Target, a DUF937 domain-containing protein from Acetobacteraceae: MGLFDQISGMVSSALGGGDAPAGDAPGGDVQAQVMSVLQQHGIDGMSGVMQQFEQSGMGAHVASWIGNGQNLPISADQVQQALGSPVIASIAERFGIDPSTAANLLAQHLPAAVDQATPDAS

Starting antibody Fv, numbered sequentially along each chain: VH: EVQLVESGGGLVQPGGSLRLSCAASGFTFSDANMSWVRQAPGKGPEWVANIRRDGSRIHYVDSVKGRFTISRDNAKNSLYLQMNSLRAEDTAVYYCARDVGERGEGPYWGQGTLVTVSS VL: DIQMTQSPSSLSASVGDRVTVTCRASEFIRDYLNWYQQKPGKAPKVLIYAADNLQSGVPSRFSGSGSGTDFTLTISSLQPEDFATYYCQQYLFAPMTFGQGTKLEIK

All structures and binding effects described here are computed predictions, and none is an experimental measurement.

## Design 1: VL 27 and 28

Q: What do VL E27→A and F28→Y do in CDR-L1?

A: They are predicted to be neutral, so the starting design remains the incumbent. Alanine gives up the hydrogen bond from E27 to target S47. F28 lay against S47, M50, Q51 and E54 on a target helix; tyrosine loses M50 but hydrogen-bonds to E54 and, through its backbone, to S47. The gains and losses may cancel.

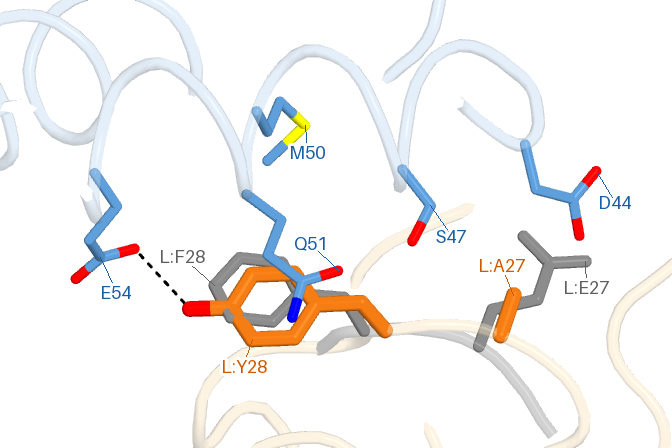
VL E27→A and F28→Y beside target S47, M50, Q51 and E54, with old side chains gray, new ones orange and target residues blue. Only one of the repeated predictions is pictured each time, with dashes for its possible hydrogen bonds; some don't hold up in repeat predictions, and the text doesn't count them.

## Design 2: VL 28

Q: How does VL F28→T fare on its own?

A: Computed binding goes down sharply, and the change is dropped. The complex cannot be modelled with confidence, leaving no new contacts to interpret. Threonine is probably too small to cover the stretch from target S47 to E54 as the ring does.

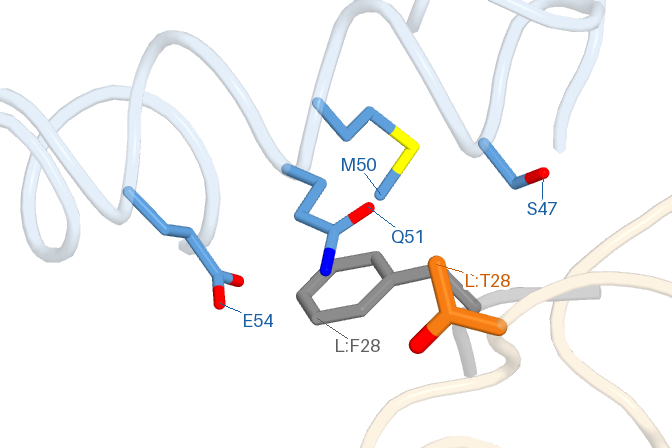
VL F28→T with target S47, M50, Q51 and E54.

## Design 3: VL 91

Q: What follows from VL Y91→R in CDR-L3?

A: It is predicted to strengthen binding and becomes the incumbent. Tyrosine rested on target A121, whereas arginine hydrogen-bonds to the terminal S122, including a link between their backbones. A long, positive donor plausibly suits this acidic tail. The gain comes even though VH N33 and R52 lose their bonds to target D120.

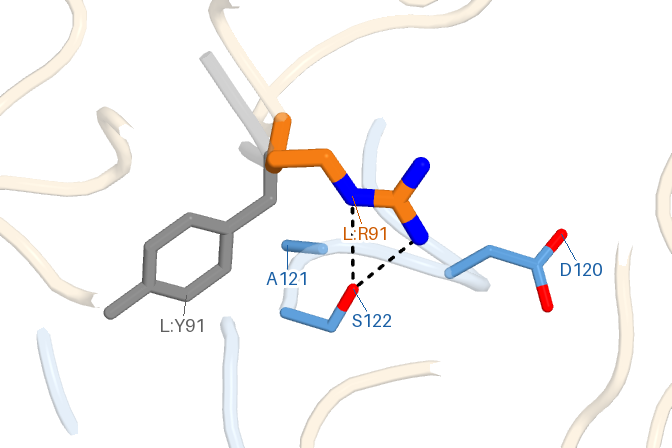
VL Y91→R with target D120, A121 and S122.

## Design 4: VL 27 and 93

Q: What about VL E27→H together with F93→N?

A: The pair comes out behind in the prediction and is not kept. Histidine swaps a hydrogen bond to target S47 for one to D44. In CDR-L3, F93 packed against target M46, S47, M50, A117 and T118, but asparagine only grazes A117 to P119. Uncovering this largely nonpolar patch is a likely cost, though neither change is tested alone.

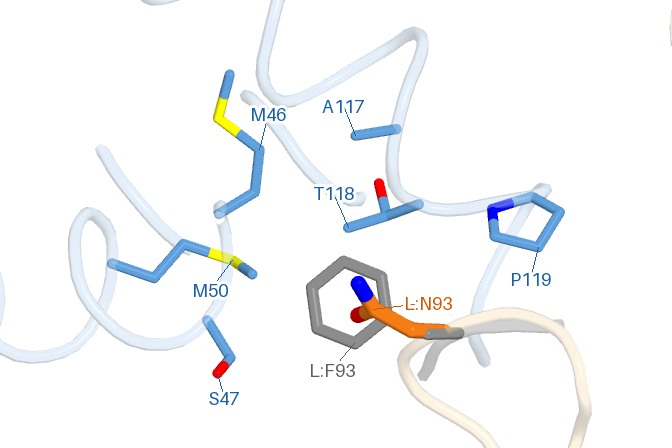
VL F93→N with target M46, S47, M50, A117, T118 and P119.

## Design 5: VL 28 and 93

Q: What happens with VL F28→W and F93→L?

A: The modelled interaction gets stronger, and both changes carry forward. Tryptophan lets go of target S47 but keeps M50, Q51 and E54, while leucine retains all of F93's partners. Both can shield target M50 with a hydrophobic surface. Elsewhere, VH N33 gains a hydrogen bond to target N68 and VH R52 a salt bridge to D115, so the benefit may reflect a broader resettling.

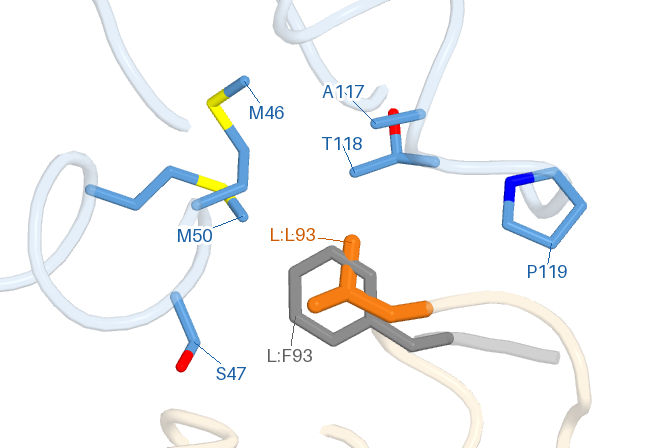
VL F93→L with target M46, S47, M50, A117 and T118.

## Design 6: VL 92 and 96

Q: How do VL L92→S and M96→V affect the CDR-L3 interface?

A: Computed binding holds level, and the incumbent stays. Serine gives up leucine's packing on target M50 and I66, while valine still meets P119 as methionine did. New links may compensate: a salt bridge from VH R57 to target D120, and backbone hydrogen bonds from VL W28 to S47 and VL A94 to A117.

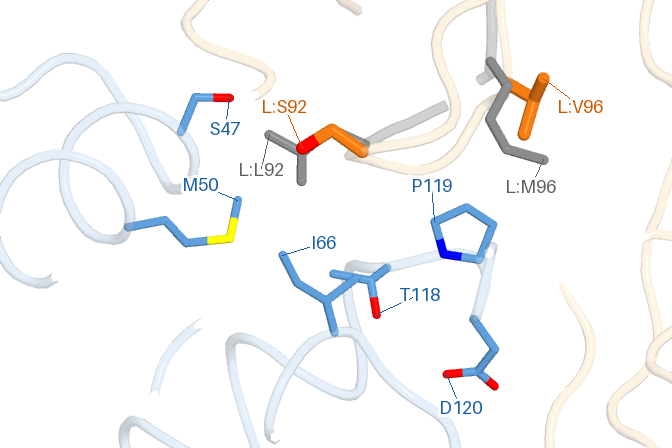
VL L92→S and M96→V with target M50, I66, T118 and P119.

## Design 7: VH 57 and VL 30

Q: What comes of two arginine-to-lysine changes, VH R57→K and VL R30→K?

A: Together they are predicted to be beneficial and form the new incumbent. VL K30 preserves the salt bridge to target E54. In CDR-H2, K57 keeps arginine's contacts with target D115 and Q116, adding a salt bridge to D120 and hydrogen bonds to the D115 and T118 backbone. Its compact charged tip may fit well among these oxygens, although the two changes are not separated.

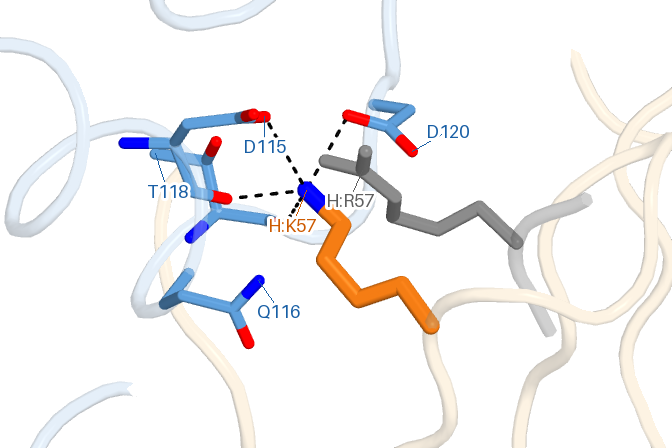
VH R57→K with target D115, Q116, T118 and D120.

## Design 8: VH 53 and 101

Q: What is the effect of VH R53→T with G101→L?

A: The pair is predicted to be neutral and is left aside. Threonine only brushes target N68, where the longer arginine packed, and CDR-H3 position 101 makes no lasting contact as glycine or leucine. Both sites appear peripheral.

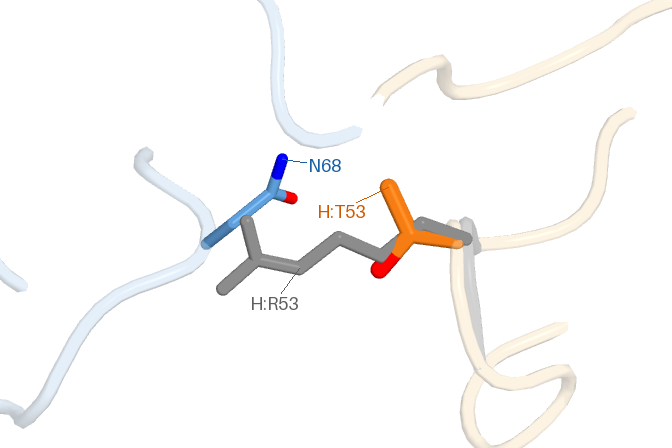
VH R53→T with target N68.

## Design 9: VH 100

Q: What does VH V100→I do in CDR-H3?

A: The modelled interaction is about as strong as before, so valine stays. Its faint contact with target S122 disappears with isoleucine, and VL Y32 also leaves S122. The extra carbon apparently finds nothing to fill.

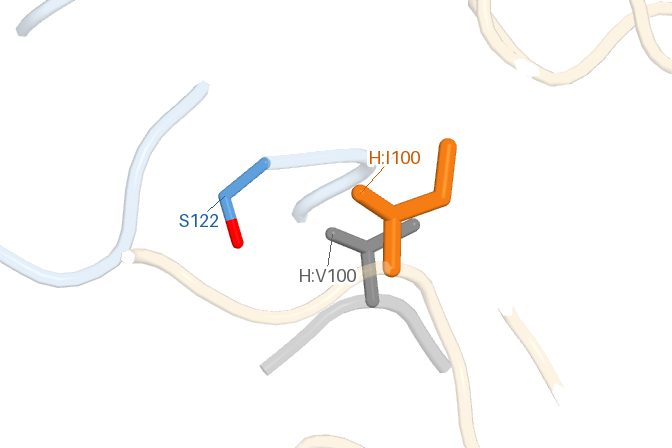
VH V100→I with target S122.

## Design 10: VL 27 and 28

Q: How does the Fv respond to VL E27→G and W28→T?

A: The design comes out far behind in the prediction and is discarded. Glycine loses the hydrogen bond to target S47. Threonine reaches S47 and Q51, but not the M50 and E54 that tryptophan covered. Given Design 2, the missing ring is the likelier cause.

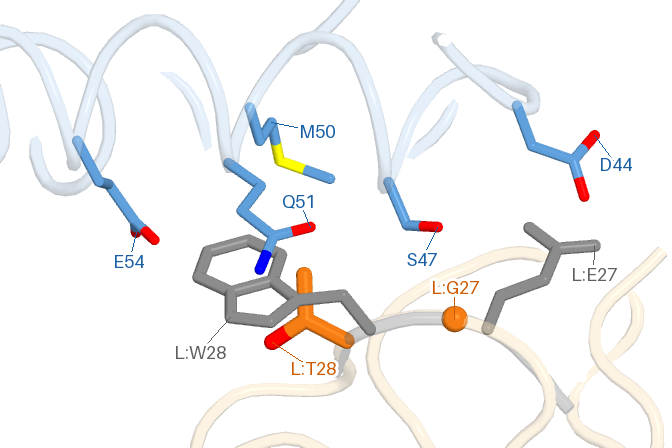
VL E27→G and W28→T with target S47, M50, Q51 and E54.

## Design 11: VH 99 and VL 92

Q: Where do VH D99→K and VL L92→Q lead?

A: They are predicted to weaken binding, and neither is kept. Lysine reaches target S122 from CDR-H3, where aspartate had no stable contact. Glutamine hydrogen-bonds to target S47 and keeps M50 but loses I66, while neighbouring VL L93 comes off M50. Poorer hydrophobic packing may outweigh the new contacts, but either change could be responsible.

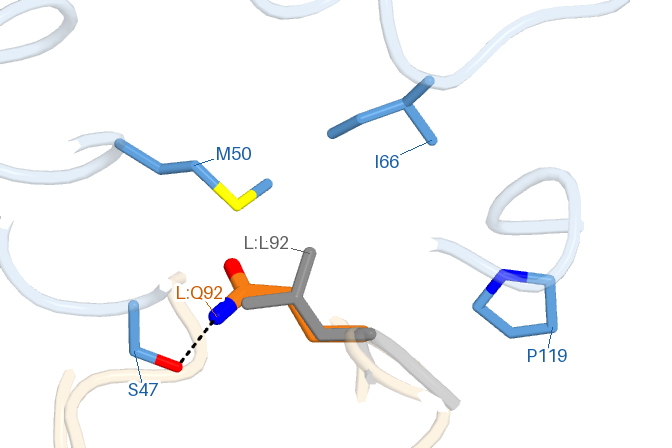
VL L92→Q with target S47, M50 and I66.

## Design 12: VL 27 and 30

Q: What results from VL E27→T with K30→R?

A: Computed binding barely moves, and the incumbent stands. Threonine's hydroxyl takes over the hydrogen bond to target S47, and arginine keeps the salt bridge to E54. Either positive residue seems to serve at VL 30, which hints that VH K57 mattered more in Design 7.

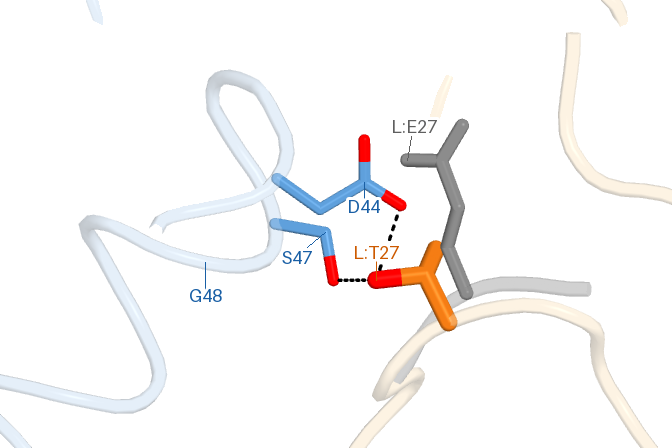
VL E27→T with target D44, S47 and G48.

## Design 13: VL 27

Q: What does VL E27→G do alone?

A: It is predicted to be neutral, and glutamate is retained. The hydrogen bond to target S47 goes at no evident cost, perhaps because water can replace it. This points to W28→T as the source of the large predicted loss in Design 10.

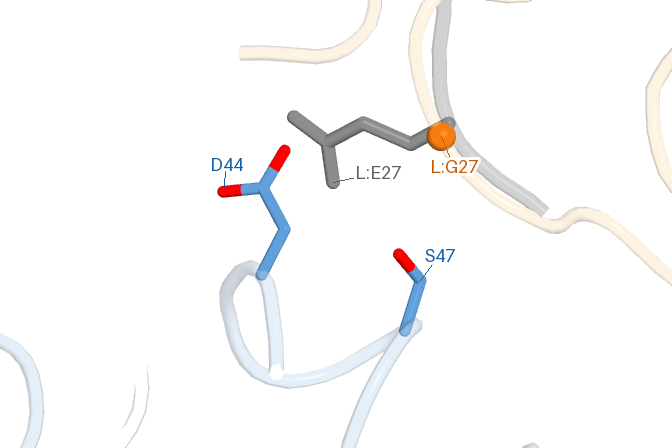
VL E27→G with target D44 and S47.

## Design 14: VH 33 and 50

Q: How do VH N33→P in CDR-H1 and N50→D in CDR-H2 turn out?

A: Computed binding goes up, making this the incumbent. The asparagines' hydrogen bonds, to target N68 and the P119 backbone respectively, give way to P33 packing on D120 and D50 on P119. VH R52 also settles against D120, VH V100 meets A121, and VL R91 hydrogen-bonds to the D120 backbone. A snugger seat for the target's tail may explain the gain, which cannot be assigned to either change.

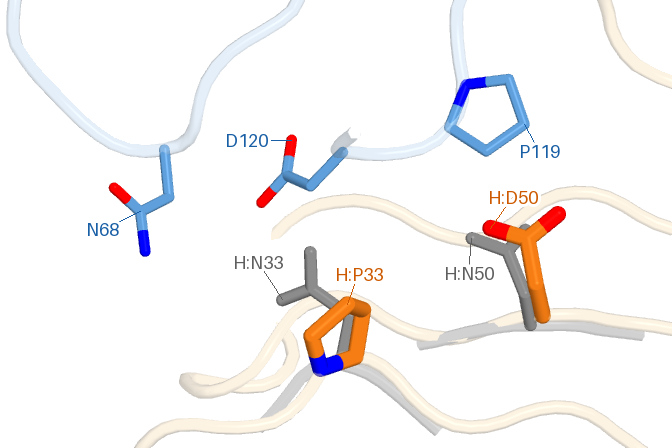
VH N33→P and N50→D with target N68, P119 and D120.

## Design 15: VL 92

Q: What is the outcome of VL L92→V?

A: The modelled interaction gets much weaker, so leucine stays. Valine keeps target M50 but loses S47, while VL A94 comes off P119 and VH R52 stops packing on D120. Size alone is an unlikely explanation, since the smaller serine was tolerated in Design 6, albeit with other differences. Branching next to the backbone may disturb CDR-L3, but the contacts do not fully explain so large a drop.

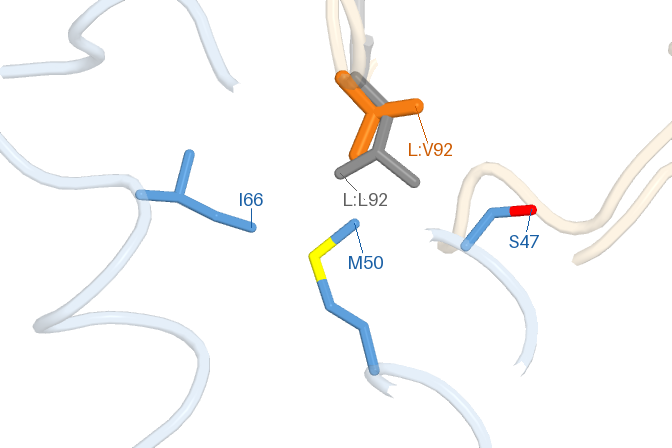
VL L92→V with target S47, M50 and I66.

## What the target wants

Design 14 is the best overall, with a confidently modelled interface and far stronger predicted binding than the start. It carries VH N33→P, N50→D and R57→K, and VL F28→W, R30→K, Y91→R and F93→L.

Its sequence: VH: EVQLVESGGGLVQPGGSLRLSCAASGFTFSDAPMSWVRQAPGKGPEWVADIRRDGSKIHYVDSVKGRFTISRDNAKNSLYLQMNSLRAEDTAVYYCARDVGERGEGPYWGQGTLVTVSS VL: DIQMTQSPSSLSASVGDRVTVTCRASEWIKDYLNWYQQKPGKAPKVLIYAADNLQSGVPSRFSGSGSGTDFTLTISSLQPEDFATYYCQQRLLAPMTFGQGTKLEIK

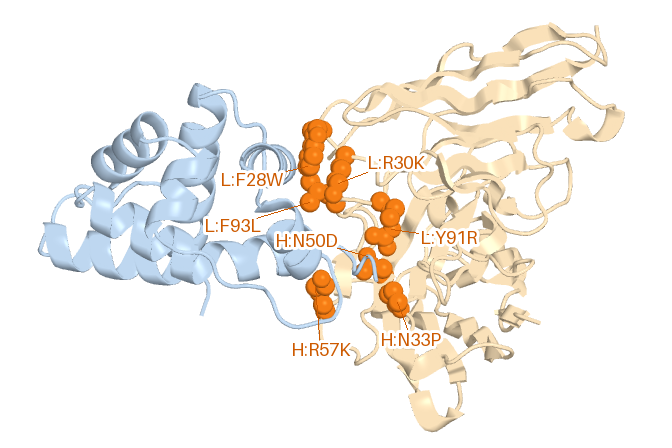
The whole final complex, with the target pale blue, the binder pale orange and side chains that differ from the start as orange spheres.

On the helix around target M50, the predictions favor hydrophobic cover: an aromatic ring at VL 28, a sizeable nonpolar residue such as leucine at VL 93, and leucine as the safest choice at VL 92. Lysine or arginine at VL 30 pairs with target E54.

Along the target's acidic tail, they favor positive side chains: VH K57 and R52 at D115 and D120, and VL R91 at the D120 backbone. VH P33 and D50, favored as a pair, pack against D120 and P119. VL 27 and VH 53, 100 and 101 appear tolerant of the changes tried.

The predictions argue most strongly against threonine at VL 28 and valine at VL 92. Asparagine at VL 93 and the pairing of VL Q92 with VH K99 also look unfavorable, though that evidence comes only from combined changes.